Changing a minibinder against a PIN domain nuclease

The target, a PIN domain nuclease from Bacteroidota: MKILLDTHVFIWFAEDDPRLPDEMKRIIEKPWHQVCVSYATFWKIALMVQSGELPASASITEMMEQTIDNGIEIVPLKLEHISRLGTLESHHEEIFERMLAAQALAENLIIVSDNPVYQAYGVPKLWSTPK

The starting binder, 89 residues long: QSPFSEEELERLEAILYNMEERPAEALAYRRRLKKFKKKSKDGGGPSDEEVEEYEEEWAEMDEEFQEEFVEDLRYFEQVFKNWDEARKQ

Computed backbone of the complex, before any changes:
């Protein structure tokens, strides 16, 4: 499958953070998936570092290098994605979730996230929680 | 029809071009620096002064990338903030 990590899933996966359920980490690591992350996720990370929400442990270029070295594709935004963003109904106040939704719809990606907003946008979502 | 002005489209297209080009340039340069430093340790490679010069060049390139990266983000946010406000009125 071609899967798109949302921002917090990407951060948790990259940092081996226990907030990412082991089942989800195992799914992401399956060799038959094409794992992607949006260029926009790095914009969000830059903001989180500036606000103090994330530590400044590496530069954006270092993070991108590590991402590619780990076999994760960084997908750029296209003008089509930007245009689609402007036509999406506002189900959520945050622009970054709308950007990822627009990109996933345009590129036929399945988003990896527990955020219910993606269902509201009609984006196929992959998430599993153990009971 | 595009929801963006002609000026907005021109600037957005420049940002999109940078999204494709700048990560590849920065990564290529970073990888070259790593190889250069490895050769210096093995002997017969670049001097300590040459390694230091490359490191300074990398730091300058990385700083320039970060500045442009944030600048592109600020513009993108401005465009969508303005667009959202126009839709609400």
């Amino acid at each position: 499958m071609k899967i798109l990590l949302d921002t917090h899933v990407f951060i948790w996966f990259a940092e081996d953070d226990p907030r990412l359920p082991d089942e989800m980490k195992r799914i992401i690591e399956k060799p038959w998936h094409q794992v992607c992350v949006s260029y926009a996720t790095f914009w969000k990370i830059a903001l989180m570092v500036q606000s103090g929400e994330l530590p400044a442990s590496a530069s954006i270029t270092e993070m991108m290098e590590q991402t590619i070295d780990n076999g994760i594709e960084i997908v750029p935004l296209k003008l089509e994605h930007i245009s689609r963003l402007g036509t999406l109904e506002s189900h959520h106040e945050e622009i970054f979730e709308r950007m990822l939704a627009a990109q996933a719809l345009a590129e036929n990606l399945i988003i990896v996230s527990d955020n219910p907003v993606y269902q509201a946008y009609g984006v196929p979502k992959l998430w599993s929680t153990p009971k | 029809q595009s929801p963006f002005s002609e000026e907005e489209l021109e600037r957005l297209e420049a940002i999109l071009y940078n999204m494709e080009e700048r990560p590849a340039e920065a990564l290529a340069y970073r990888r070259r620096l790593k190889k250069f430093k490895k050769k210096s340790k093995d002997g017969g490679g670049p001097s300590d002064e040459e390694v230091e010069e490359y490191e300074e060049e990398w730091a300058e390139m990385d700083e320039e990338f970060q500045e442009e990266f944030v600048e592109d983000l600020r513009y993108f946010e401005q465009v969508f903030k303005n667009w959202d406000e126009a839709r609400k009125q």

The site is mostly helical. The target's Y39, F42, W43, A46, L47, I60 and M64 form a hydrophobic patch, which continues through L79, I82, I95 and F96. Polar residues border it, including T61 and the acidic E62, E65 and D69. Two binder helices lie against this surface.

All structures and changes in binding here come from prediction, not experiment. Each mutant is built on the working design, initially the starting binder, and replaces it only by ranking better. Changes are always to the binder.

1. What comes of A to T at position 26, D to Y at 62 and L to Y at 73? The modelled interface deteriorates. T26 rests more fully on the target's T61, and Y73 keeps leucine's contacts with its W43, L47 and F96. Y62, however, only packs against T61, where aspartate hydrogen-bonded to the target's S59 and T61. Losing those bonds may be the cost.

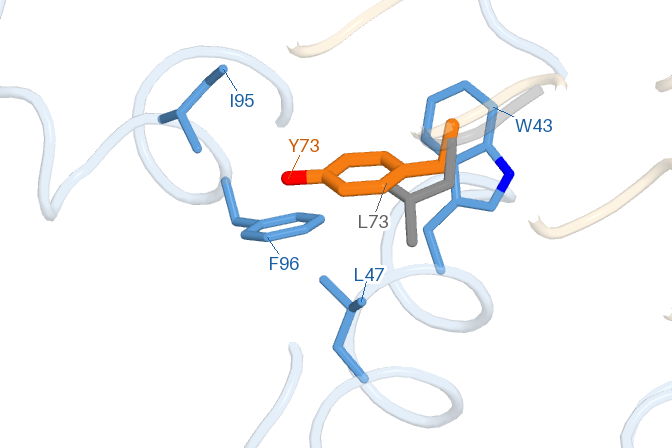
L to Y at position 73, with the old side chain gray, the new one orange and the target's W43, L47, I95 and F96 blue. Dashes in these pictures mark polar contacts in a single prediction; the discussion ignores those that don't recur across predictions.

2. How does the binder fare with L to V at position 27 and V to I at 70? It ranks about the same. V27 keeps the contact with the target's E65 and adds I68, while I70 only grazes its A46 and Q50. Both swaps preserve hydrophobic character and appear to be tolerated.

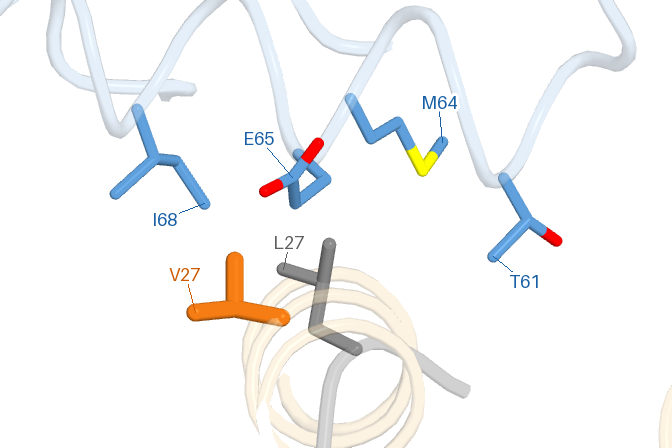
L to V at position 27, beside the target's T61, M64, E65 and I68.

3. What about M to L at position 19 with F to V at 76? This mutant ranks worse. Leucine holds the target's Y39 and W43 but loses L77, which the longer methionine reached. F76 lay against the target's W43, I82 and M99, whereas valine makes only glancing contacts. Either loss of hydrophobic packing could contribute.

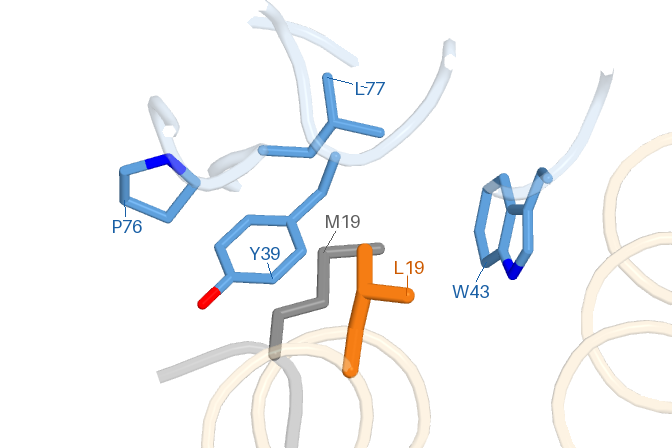
M to L at position 19, with the target's Y39, W43, P76 and L77.

4. Do Q to L at position 66 and W to Y at 83 make a difference? The ranking hardly moves. L66 loses most of glutamine's contact with the target's I60. Y83 sits on the target's G86, as tryptophan did, and adds a hydrogen bond to its backbone, so loss and gain may offset each other.

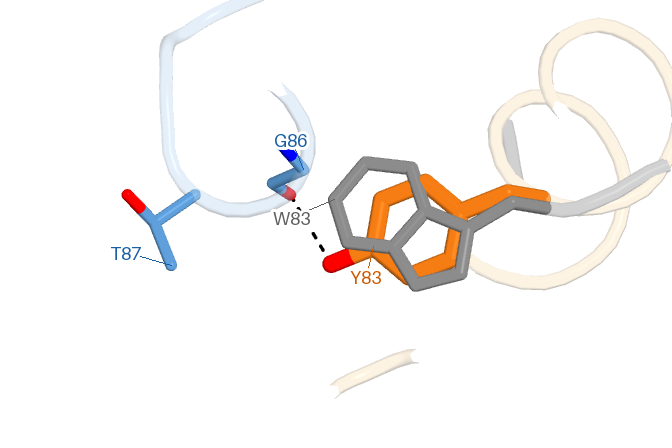
W to Y at position 83, near the target's G86 and T87.

5. What follows from F to M at position 4 and I to M at 15? The modelled interface deteriorates sharply. In the binder's opening loop, M4 only brushes the target's I82, which phenylalanine packed against. M15 still meets the target's W43, but the binder's F69 loses the target's Y39 and I60. Flexible methionines may brace the interface less well than a ring and a branched side chain.

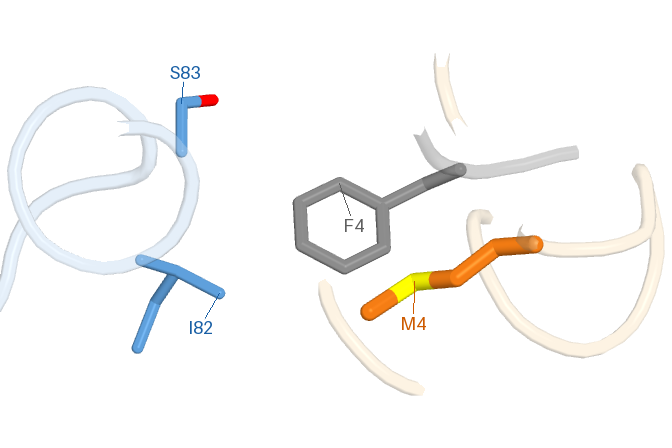
F to M at position 4, by the target's I82 and S83.

6. Where do E to V at position 20 and D to L at 62 leave the design? It comes out far behind in the prediction. E20 lay against the target's P76, and D62 hydrogen-bonded to its S59 and T61, which leucine's side chain cannot do. The mutant cannot be placed on the target reliably, so its contacts offer no explanation.

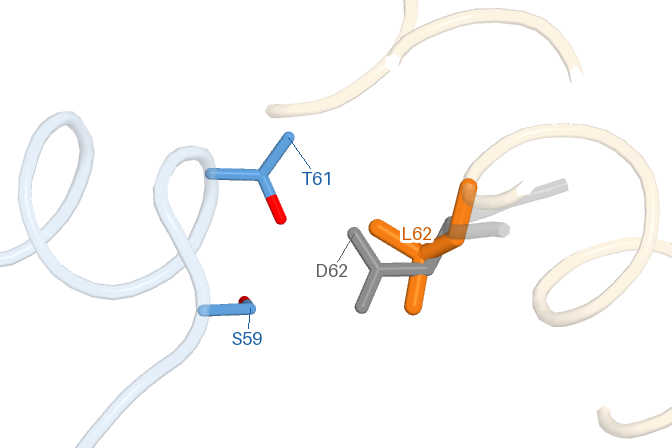
D to L at position 62, with the target's S59 and T61.

7. How do L to M at position 12 and D to E at 72 compare? They rank worse. M12 gains a contact with the target's I82, while E72 loses aspartate's faint touch on its W43. The binder's F76 also leaves the target's M99. These small shifts do not clearly explain the drop.

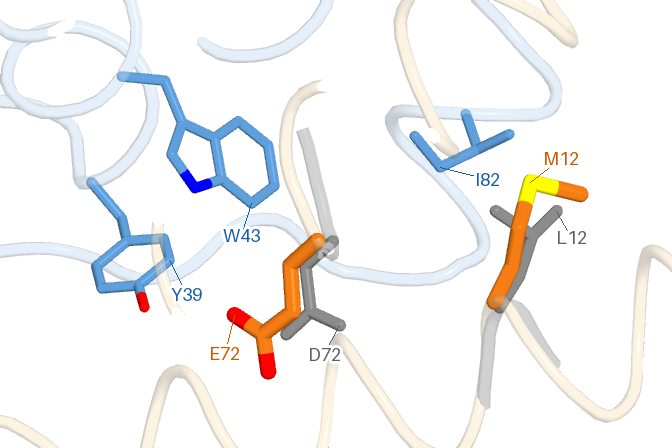
L to M at position 12 and D to E at 72, with the target's Y39, W43 and I82.

8. What happens with L to V at position 27, L to A at 73 and F to I at 80? The modelled interface improves, and all three changes enter the working design. V27 again adds the target's I68. A73 keeps the target's W43 and L47 but gives up F96, and I80 keeps its L85 and I95 but gives up I82. Smaller side chains may let the second helix settle more comfortably. Since V27 brought no gain in mutant 2, positions 73 and 80 are the likelier contributors.

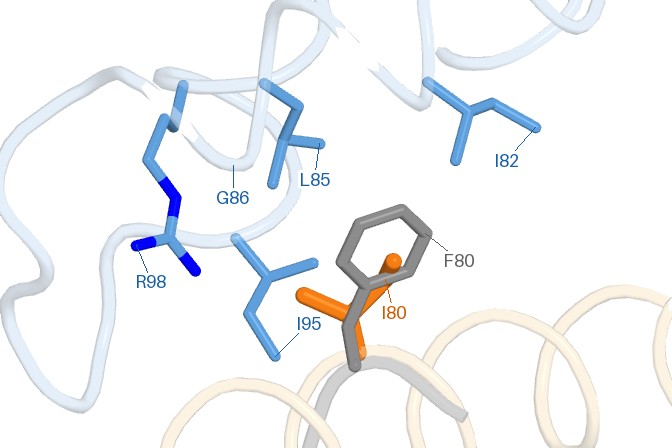
F to I at position 80, among the target's I82, L85, G86, I95 and R98.

9. What is the effect of E to L at position 77 with W to Y at 83? The prediction is essentially unchanged. Leucine packs against the target's I95 and F96, which glutamate only skimmed, and Y83 again bonds to the backbone of its G86. The binder's F76 loses the target's F96, so the packing may simply be redistributed.

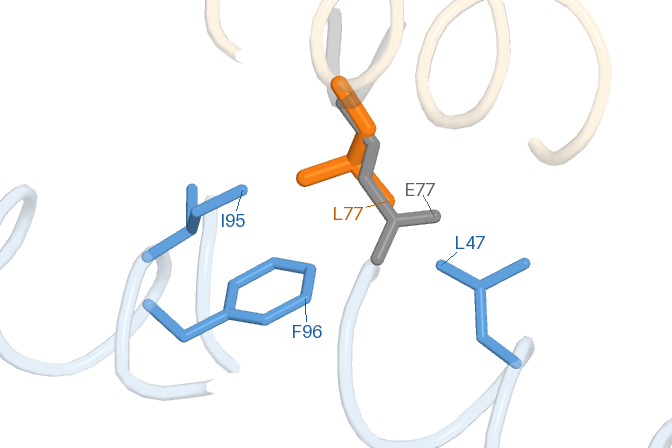
E to L at position 77, facing the target's L47, I95 and F96.

10. And D to S at position 62 with D to W at 84? The mutant comes out behind. Serine loses the hydrogen bond to the target's T61. Tryptophan lies against the target's S90 and R98 and hydrogen-bonds to its E93, but cannot keep aspartate's salt bridge with R98. The new contacts apparently fail to repay the polar pairings lost.

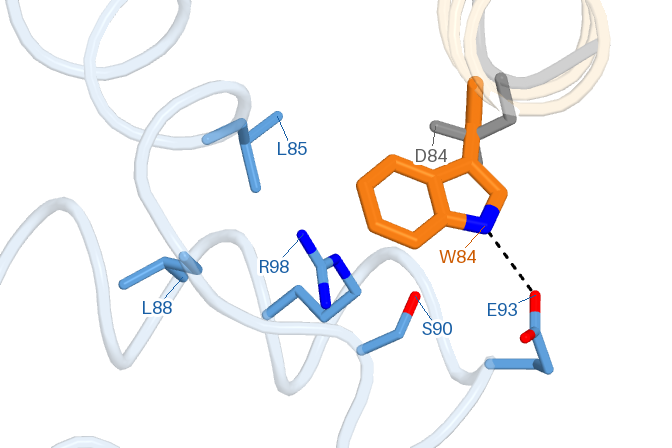
D to W at position 84, with the target's L85, L88, S90, E93 and R98.

11. What results from F to K at position 69, R to H at 74 and E to D at 77? The design ranks worse. K69 hydrogen-bonds to the target's Y39 but loses F42, I60 and M64, and it brings a charge into a hydrophobic patch, a plausible penalty. H74 drops arginine's bond to the target's Q50, and D77 remains marginal to the interface.

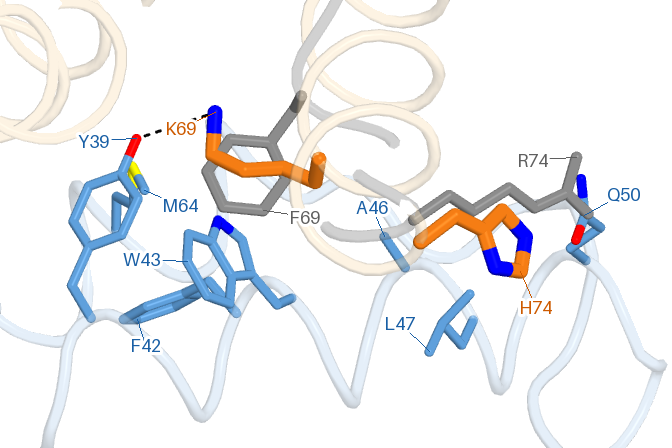
F to K at position 69 and R to H at 74, with the target's Y39, F42, W43, A46, L47, Q50 and M64.

12. Does anything shift with R to W at position 30 and E to R at 77? The ranking stays roughly level. W30 lies against the target's E62 and E65 without arginine's salt bridges, and R77 packs on its L47 and F96. The binder's R31 and K34 form new salt bridges with the target's E65 and D69 respectively, perhaps compensating.

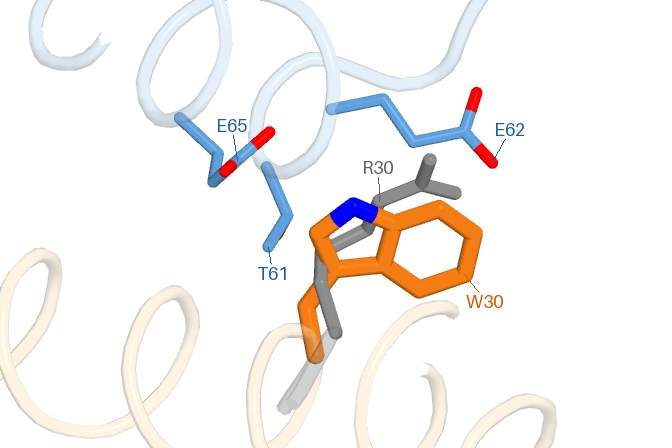
R to W at position 30, against the target's T61, E62 and E65.

13. How do P to M at position 3 and R to Y at 30 turn out? They come out ahead in the prediction, and both join the working design. M3 reaches the target's G86, where proline had no lasting contact. Y30 trades salt bridges for a hydrogen bond to the target's E62 while still packing on E62 and E65, and the binder's R31 pairs with E65. Either change could supply the gain.

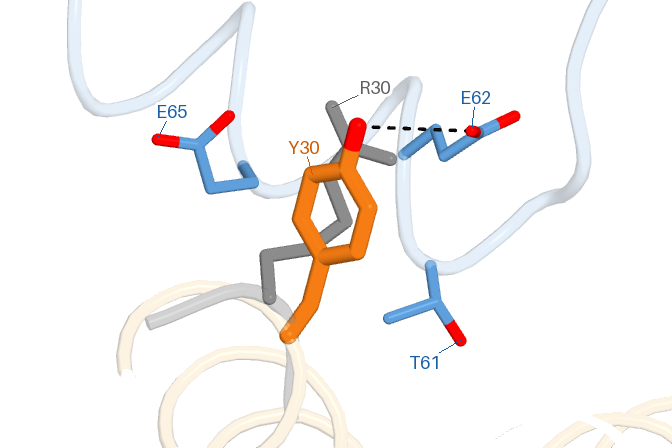
R to Y at position 30, alongside the target's T61, E62 and E65.

14. What do R to K at position 74, E to L at 77 and K to R at 81 do? The mutant ranks much as before. K74 stays on the target's L47 and bonds to Q50, and L77 adds its I95, from which R81 withdraws. Again, leucine at 77 adds packing without an evident benefit.

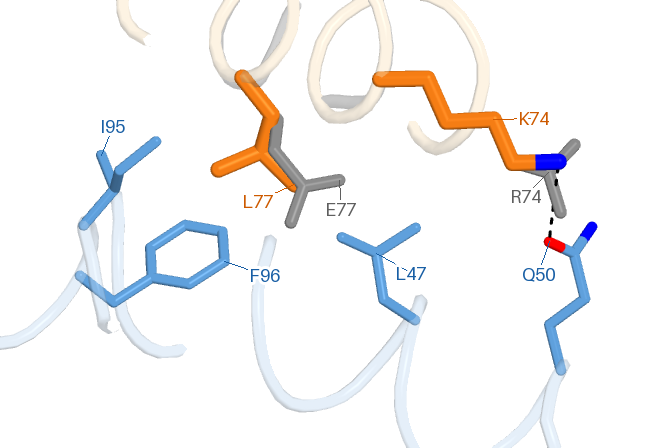
E to L at position 77 and R to K at 74, with the target's L47, Q50, I95 and F96.

15. What of F to L at position 65 and R to A at 74? The modelled interface holds steady. L65 only skims the target's I60, where phenylalanine packed, and A74 loses arginine's contact with its L47. Neither large side chain seems essential here.

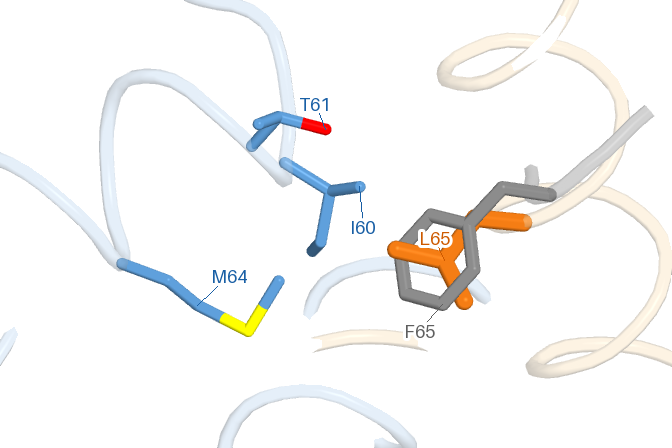
F to L at position 65, near the target's I60, T61 and M64.

16. How does the design respond to F to M at position 69 and F to V at 76? It ranks about even. Methionine, hydrophobic unlike the earlier lysine, keeps all of F69's target partners except A46. V76 retains only the target's W43, while the binder's F4 and L12 gain its L79. Valine is tolerated in this setting, so it cannot simply be blamed for mutant 3.

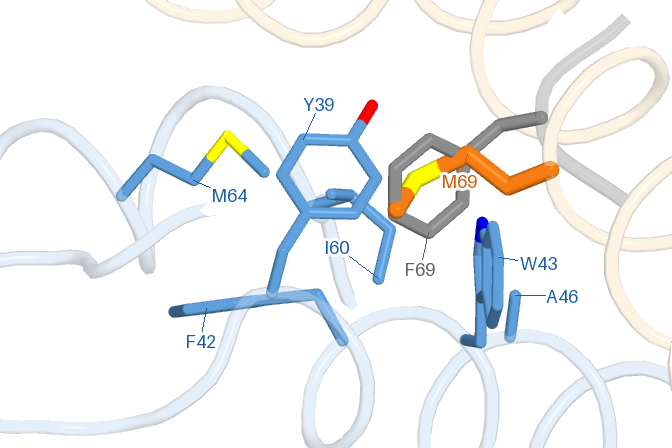
F to M at position 69, amid the target's Y39, F42, W43, A46, I60 and M64.

17. What emerges from A to M at position 26 and V to I at 70? The mutant ranks better and becomes the working design. M26 packs on the target's T61, as alanine did, I70 loosens valine's contact with its Q50, and the binder's E20 regains the target's P76. These contacts explain little. I70 gave no gain in mutant 2, which hints at methionine without isolating it.

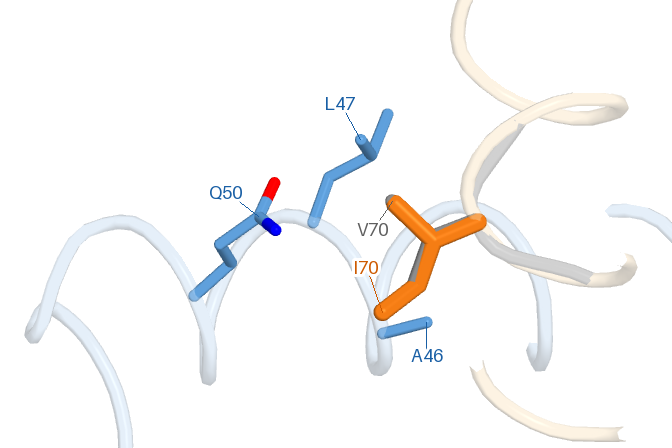
V to I at position 70, by the target's A46, L47 and Q50.

18. What is the outcome of M to E at position 3, R to N at 31 and F to Y at 69? The modelled interface deteriorates. E3 loses methionine's packing on the target's I82 and G86, and N31 forfeits the salt bridges to its E65 and D69. Y69 bonds to the backbone of the target's Y39 but no longer packs against Y39 or A46. Any of these losses could matter.

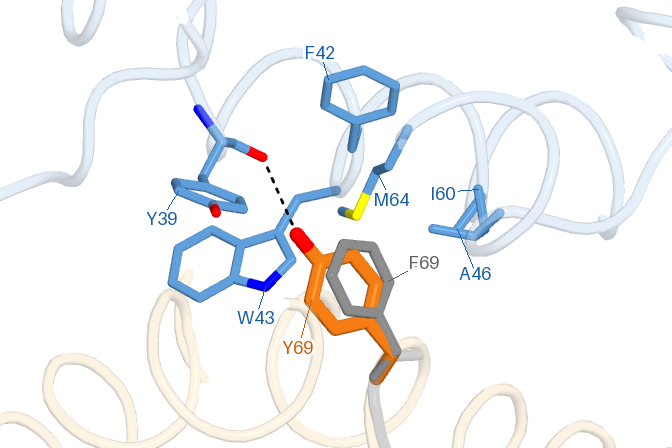
F to Y at position 69, with the target's Y39, F42, W43, A46, I60 and M64.

The best design overall is mutant 17, which carries M3, M26, V27, Y30, I70, A73 and I80. It ranks far better than the start, with a confidently predicted interface.

Its sequence: QSMFSEEELERLEAILYNMEERPAEMVAYYRRLKKFKKKSKDGGGPSDEEVEEYEEEWAEMDEEFQEEFIEDARYFEQVIKNWDEARKQ

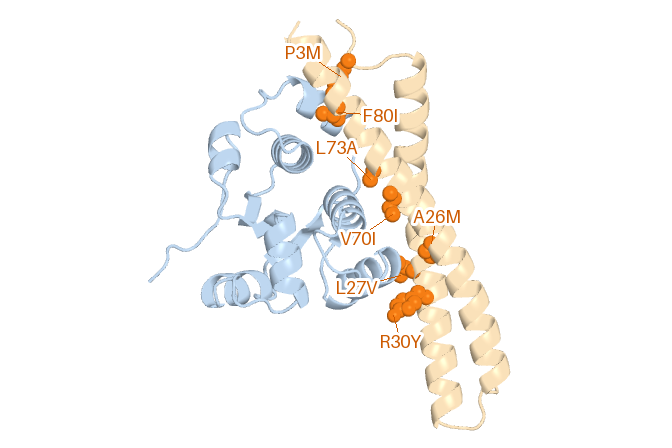
The final complex, target pale blue and binder pale orange, with side chains that differ from the start as orange spheres.

What does this target want from a binder? Because changes came in groups, the lessons are inferences. The predictions favor a hydrophobic center, with phenylalanine or methionine at binder position 69 on the target's patch around W43, supported by I15 and M19. They favor the compact A73 and I80 along the second helix, and M3 and F4 by the target's I82. The binder's F76 packs widely but is not always needed.

At the rim, the predictions favor the binder's D62 bonding to the target's S59 and T61, M26 resting on T61, and Y30 and R31 facing the acidic E62, E65 and D69. The binder's D84 complements the target's R98, while binder positions 65, 74, 77 and 83 appear more forgiving. The predictions argue against lysine at 69, methionines at both 4 and 15, and giving up the binder's D62: every mutant that replaces it ranks worse.